A glutamate near the end of a helix stands out in this site on the target, a bacterial DUF5659 domain-containing protein. Around it lie a loop, a short strand and neighboring helices. The binder is a 120-residue nanobody. All structures and binding changes here are predictions from a computational model, not experimental observations.

Target sequence: MHTQPNKITFPTDNFQLACYLISEAIPLHSVDKANPRRVVFVFEESEQRKALTQKFLAYKALVEPHRFFSAQKDLKQLIYQNR

Starting nanobody: QVQLQESGGGLVQAGGSLRLSCAASGSSISSYYMGWYRQAPGKQRELVAHSSISGGTGYADSVKGRFTISRDNAKNTVYLQMNSLKPEDTAVYYCNARSGSSLFAGNDYWGQGTQVTVSS

Computed backbone of the complex, before any changes:
């Protein structure tokens, strides 16, 4: 029993997927901006994160629009906050 | 901030049913990713069932087809209907509510747990 639910991570450069995960309250672990032209969003791994990503990739995701728009705005702000 | 209180646990014979309730106060459950977890002695806490903010549900393979998660927004309560119970389902069951407080921090709120014991 060496692992906790939040120790493993899931990286993605898919901005829309990142917005969807944030809109469903999946927290970021970190953001990798080493390449400013390809920002990588790193999420905490969980069964919830896996299930949501599966729905997203299958074009079966449902969103609450205000939460999705807020997530998009917040992630864009995060991308540009150290210009 | 949400507070969670589980109820409905108890002793039941194998093949029986129980319904767990998770009464929430302080916030509406409509804003939370809700989940039921369980922890047996000496094992890690595992996700059993979940209900996403947008309305999707999911289940661990070990309970799929036997357990059902649902919400009653009027009572601000989440349920876990547990049918065809097996001794392997014996555990403390915890309700969890997840929200975002910032991009890098999810808030997890936990109930105190309710014991479910399934006898042969």
């Amino acid at each position: 029993m060496h692992t906790q639910p939040n120790k493993i991570t899931f990286p993605t450069d898919n901005f829309q997927l990142a917005c969807y995960l944030i809109s469903e309250a999946i927290p970021l672990h970190s953001v990798d901006k080493a390449n400013p032209r390809r920002v990588v969003f790193v999420f905490e791994e969980s069964e919830q994160r896996k299930a949501l990503t599966q729905k997203f990739l299958a074009y079966k995701a449902l969103v609450e629009p205000h939460r999705f728009f807020s997530a998009q705005k917040d992630l864009k702000q995060l991308i540009y906050q150290n210009r | 901030q949400v507070q969670l209180q589980e109820s409905g646990g108890g002793l039941v014979q194998a093949g029986g049913s129980l319904r767990l309730s998770c009464a929430a106060s302080g916030s509406s459950i409509s804003s939370y990713y809700m989940g039921w977890y369980r922890q047996a002695p000496g094992k890690q806490r595992e996700l059993v069932a979940h209900s996403s903010i947008s309305g999707g549900t999911g289940y661990a393979d070990s309970v799929k087809g036997r357990f059902t998660i649902s919400r009653d927004n009027a009572k601000n309560t989440v349920y876990l209907q547990m049918n065809s119970l097996k001794p392997e389902d014996t555990a403390v069951y915890y309700c969890n509510a997840r929200s975002g407080s910032s991009l890098f921090a999810g808030n997890d709120y936990w109930g105190q747990g309710t014991q479910v014991t399934v006898s042969s």

Numbering runs sequentially along each chain rather than by an antibody scheme. Mutations are always in the nanobody, and each design is compared with the reference, the best design so far.

## Design 1: Y33I

Y33 in CDR1 packs against the target's E24, Q48 and L52. What does isoleucine do here?

Result: The design scores far below the reference and has no reliable pose. A short, branched side chain probably lacks the reach for this largely polar patch.

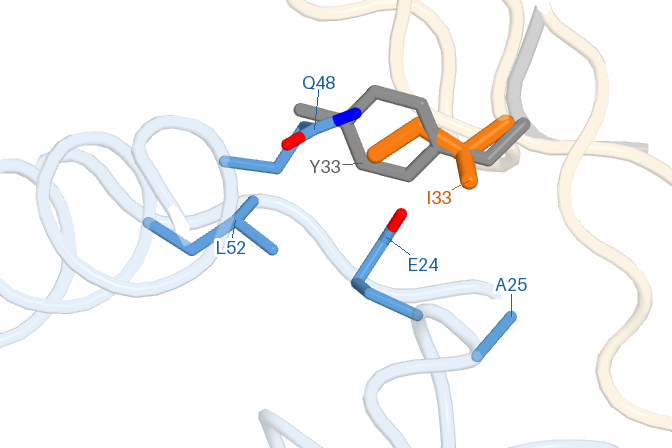
Y33I beside target E24, Q48 and L52, with the old side chain gray, the new one orange and target residues blue. Only one of the repeated predictions is pictured each time, with dashes for its possible hydrogen bonds; a bond that most other predictions lack is treated as absent in the text.

## Design 2: I53L

I53 in CDR2 lies against target E24 and R67, and its backbone hydrogen-bonds to E24. How does its isomer leucine compare?

Result: A weaker binder is expected, and its placement is uncertain. Since size and hydrophobicity are unchanged, isoleucine's shape may matter.

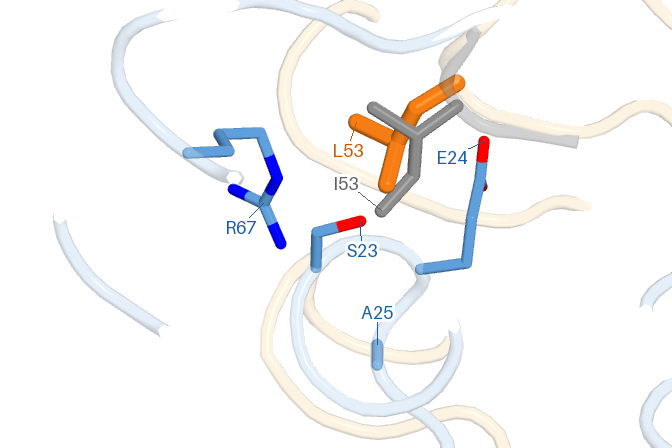
I53L overlaid on the earlier pose, near target E24 and R67.

## Design 3: R98S

R98 in CDR3 rests on target A25. What happens with a small serine?

Result: The mutation is predicted to diminish binding greatly, and no dependable pose emerges. Arginine's modest contact hardly explains this; its length or charge may help organize CDR3.

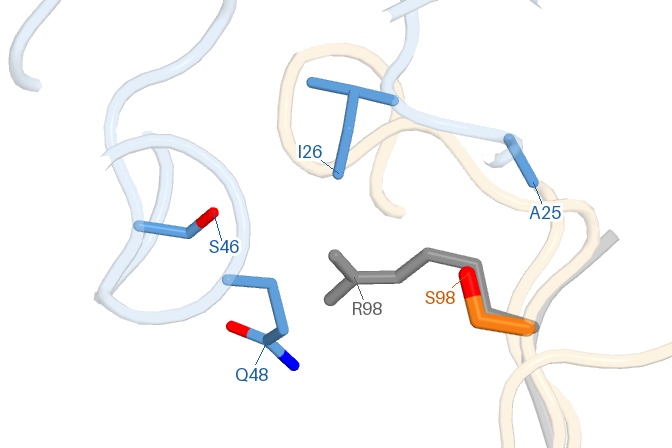
R98S overlaid on the earlier pose, near target A25 and I26.

## Design 4: L103T

L103 in CDR3 nestles among target I22, D74, L75 and L78, while its backbone hydrogen-bonds to that of target L28. How does threonine fare?

Result: It is far inferior by the score, with no convincing pose. Smaller and more polar, threonine probably fills this mostly hydrophobic pocket poorly.

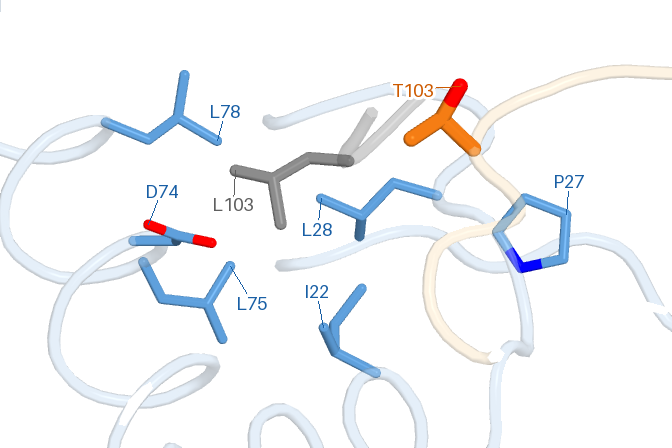
L103T overlaid on the earlier pose, among target I22, L28, D74, L75 and L78.

## Design 5: R98D

What follows when R98, which contacts target A25, becomes a negatively charged aspartate?

Result: The design scores far below the reference and cannot be placed reliably. Like serine, aspartate lacks both length and positive charge, so either could be responsible.

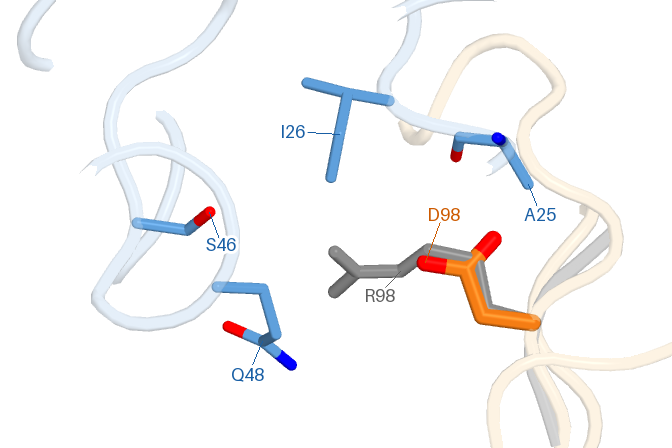
R98D overlaid on the earlier pose, near target A25 and I26.

## Design 6: S99L

S99 in CDR3 only grazes target A25. What is the effect of a larger, hydrophobic leucine?

Result: A much weaker binder is expected, with an uncertain pose. Serine has little contact to lose, so leucine may instead disturb the loop's shape.

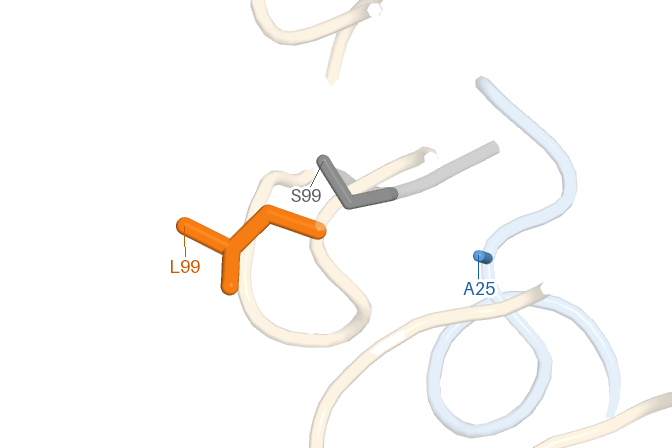
S99L near target A25.

## Design 7: G100A

G100 in CDR3 also makes only faint contact with target A25. What does adding a methyl group do?

Result: G100A is predicted to boost binding greatly and joins the reference. A100 now packs against A25. Besides adding a small hydrophobic contact, alanine may steady the loop, being less flexible than glycine.

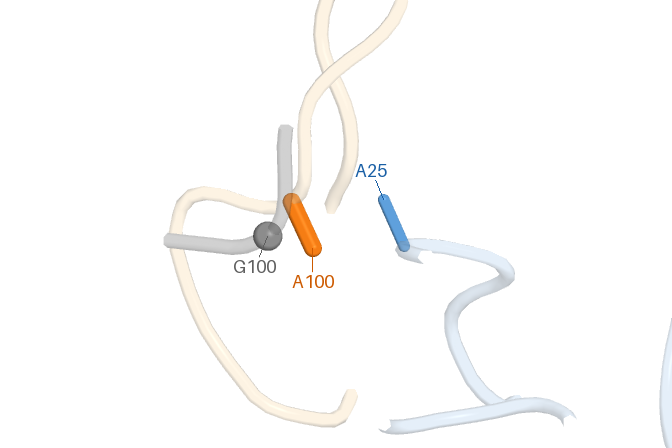
G100A beside target A25.

## Design 8: S31D and Y33R

In CDR1, S31 brushes target R67, while Y33 now leans on target Q48 and L52. How do aspartate and arginine perform together?

Result: The pair is superior by the score, and both mutations are carried forward. D31 forms a salt bridge with R67, while R33 lightly touches target E24, A25, P27 and Q48.

Elsewhere, nanobody H50 meets Q48, and R98 gains contact with P27 and a hydrogen bond to the A25 backbone. Nanobody S54 loses its contacts with target L62 and V63. Charge pairing may help, and arginine has the reach that isoleucine lacked, but neither mutation can be credited alone.

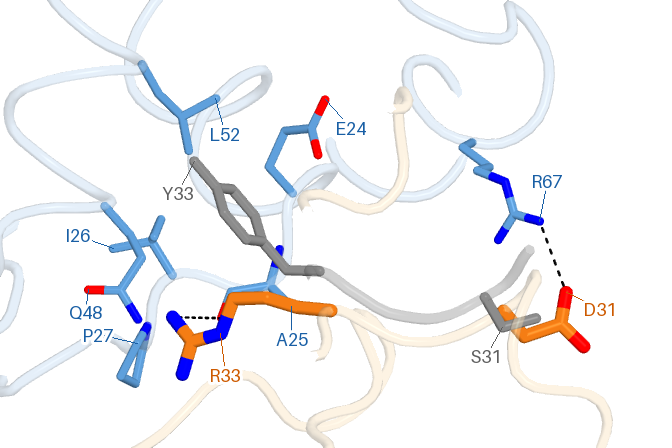
S31D and Y33R with target E24, A25, P27, Q48, L52 and R67.

## Design 9: R98K and L103D

R98 now packs on target A25 and P27 and hydrogen-bonds to the A25 backbone. L103 contacts target I22 and D74 and keeps its backbone bond to L28. What comes of lysine at 98 with aspartate at 103?

Result: The combination scores far below the reference and yields no trustworthy pose. Aspartate would put a negative charge in a hydrophobic pocket beside D74, a plausible cause. Lysine's own effect cannot be separated out.

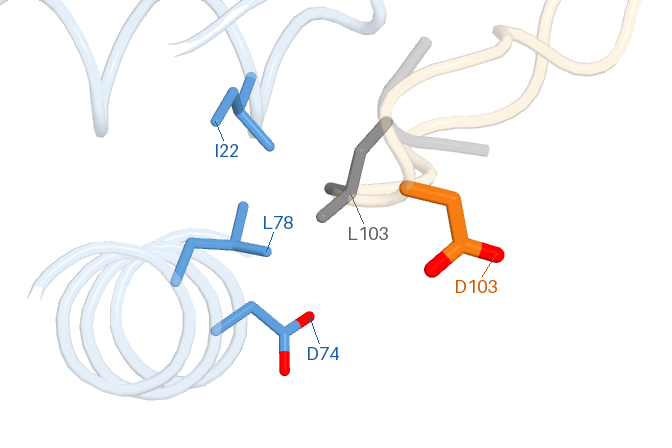
L103D among target I22, D74 and L78.

## Design 10: L103G

L103 meets target I22 and D74 and pairs with the L28 backbone. What if glycine leaves only the main chain?

Result: Binding is predicted to diminish sharply, and the pose is unresolved. Glycine could still form the backbone bond, so this outcome, like the other changes here, suggests that the pocket needs filling.

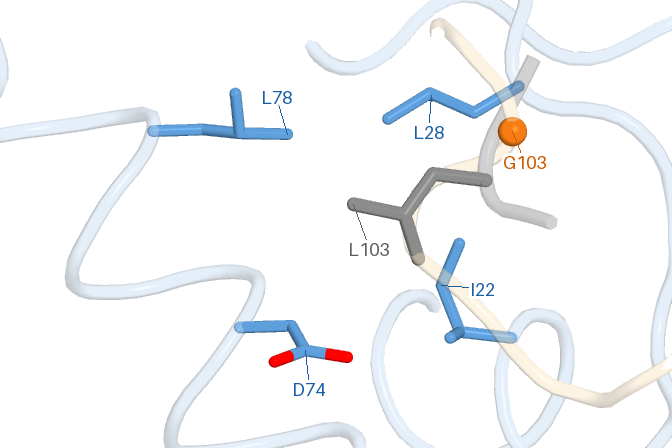
L103G with target I22, L28, D74 and L78.

## Design 11: F104V

F104 in CDR3 spreads across target L28, H29, S30 and L78. How does valine compare?

Result: It is far inferior by the score. V104 keeps just a glancing contact with L28, and the salt bridge from nanobody D31 to target R67 disappears. Valine seems too small to cover this surface.

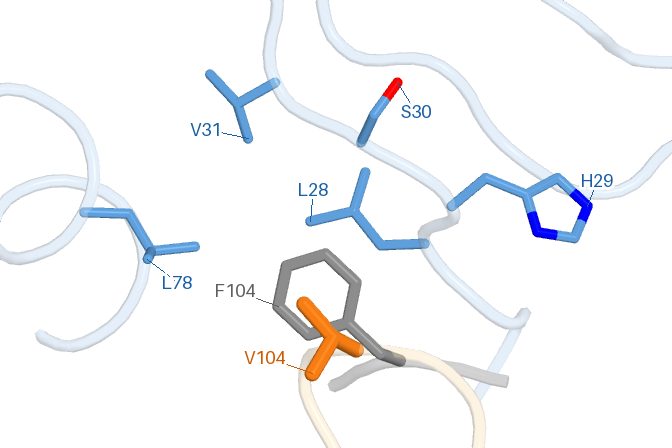
F104V against target L28, H29, S30, V31 and L78.

## Design 12: A100N and F104L

A100 currently rests against target S23, and F104 against target L28, H29, S30 and L78. What do asparagine and leucine do in their places?

Result: This design is expected to be a much weaker binder, and its docking is uncertain. Leucine may lack the ring's breadth, or asparagine may crowd the loop; the paired change cannot tell us which.

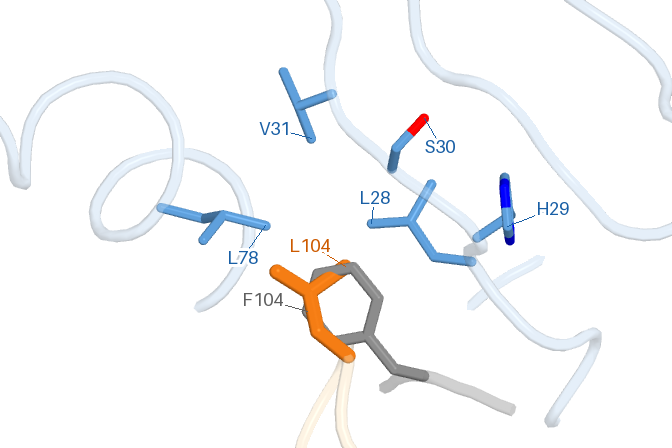
F104L against target L28, H29, S30, V31 and L78.

## Design 13: S54G

S54 in CDR2 hydrogen-bonds to target E24 through both backbone and side chain. What happens without its hydroxyl?

Result: The design scores far below the reference. G54 retains only the backbone bond. Nanobody R33 gains a bond to the E24 backbone, but R98 loses its bond to target A25, and A100 leaves target S23. The hydroxyl probably helps anchor the E24 carboxylate.

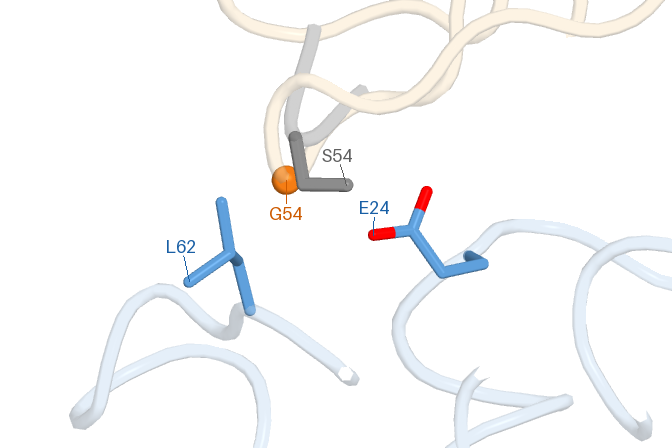
S54G near target E24 and L62.

## Design 14: G106T

G106 in CDR3 has no consistent contact with the target. What does threonine change?

Result: A stronger binder is expected, and G106T enters the reference. T106 packs against target P27, while nanobody R33 settles onto target E24 and I26 and hydrogen-bonds to the E24 backbone. Threonine may both stiffen the loop and cover the proline ring.

The gain comes despite D31 losing its salt bridge, and R98 losing its P27 contact and its bond to A25.

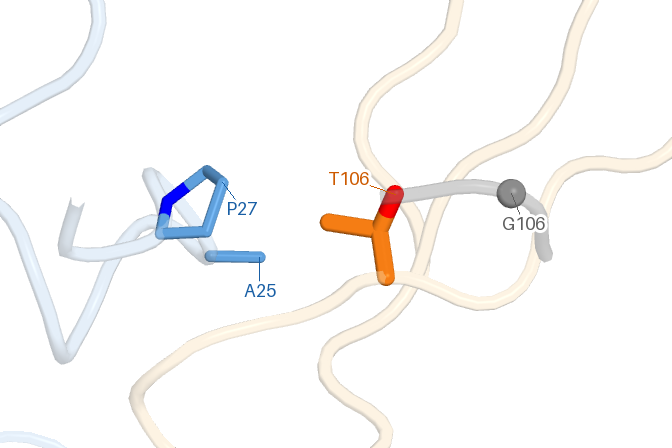
G106T near target A25 and P27, with the old binder overlaid on the new pose.

## Design 15: A105K

A105 in CDR3 skims target P27. What is the effect of a long, charged lysine?

Result: The score is essentially unchanged, so the reference keeps alanine. K105 also only skims P27, and nanobody F104 loses contact with target V31. The lysine probably points toward solvent.

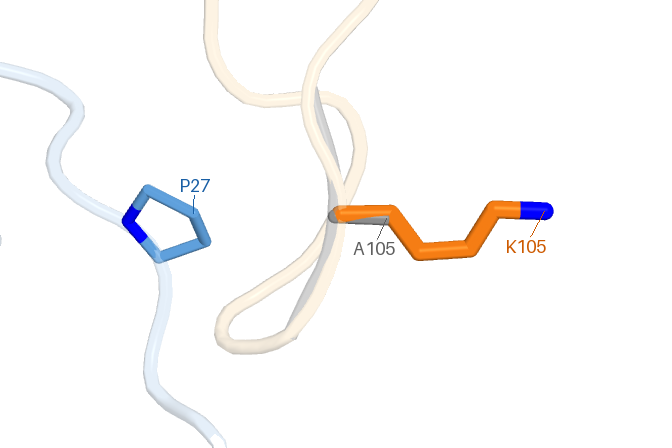
A105K near target P27.

## Design 16: I53E

I53 packs against target E24 and R67, with a backbone hydrogen bond to E24. How does glutamate fare between these opposite charges?

Result: The mutation is predicted to diminish binding greatly. E53 forms a salt bridge with R67 but loses both the packing and the bond to E24. Nanobody R33 trades its bonds to the E24 and A25 backbone for a salt bridge with E24, and nanobody T57 gains a backbone bond to target K55.

The new pairings apparently cannot replace the original fit around E24. As with leucine, losing isoleucine's shape may be costly.

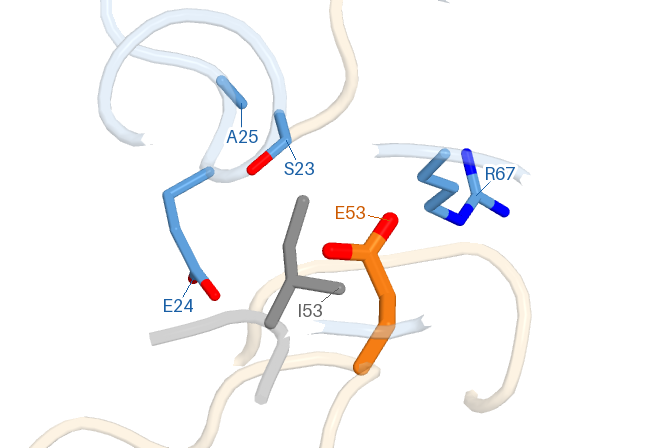
I53E with target S23, E24, A25 and R67.

## Design 17: S99V

S99 sits at the fringe of target A25. What does a compact, branched valine do?

Result: The design is inferior by the score and is not kept. V99 touches A25 just as faintly, so the contacts offer no explanation. Together with leucine, it hints that the loop prefers a small, polar residue here.

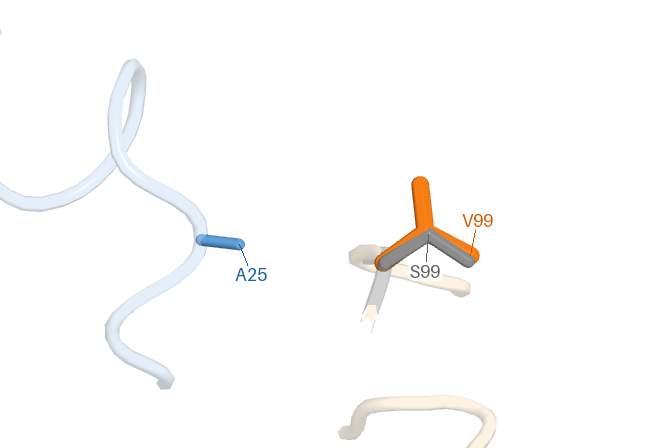
S99V near target A25.

## What the target wants

The best design is Design 14, carrying S31D, Y33R, G100A and G106T. It scores far above the starting nanobody, and its interface is predicted with confidence.

Final nanobody: QVQLQESGGGLVQAGGSLRLSCAASGSSISDYRMGWYRQAPGKQRELVAHSSISGGTGYADSVKGRFTISRDNAKNTVYLQMNSLKPEDTAVYYCNARSASSLFATNDYWGQGTQVTVSS

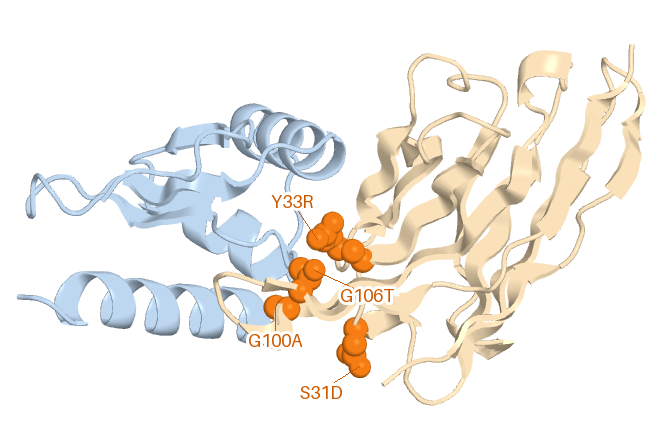
The final complex, with the target pale blue, the nanobody pale orange and the changed side chains as orange spheres.

The predictions favor a hydrophobic anchor in CDR3: L103 in the pocket formed by target I22, D74, L75 and L78, and the broad ring of F104 across target L28 to V31. Around target E24, they favor the shape of I53 and the hydroxyl of S54.

Along the target's A25 to P27 loop, small side chains do better than glycine, namely A100 and T106. The long R33 hydrogen-bonds to the backbone of target E24 and A25, though its benefit is not separated from that of D31. Nanobody Y37 and H50 contact target Q48 but remain untested. Position 105 tolerates lysine without gain.

The predictions argue against shrinking 103 or 104, replacing I53 or S54, shortening R98, or placing isoleucine at 33 or larger hydrophobic residues at 99. They also caution against gaining a salt bridge at the expense of close packing and backbone hydrogen bonds.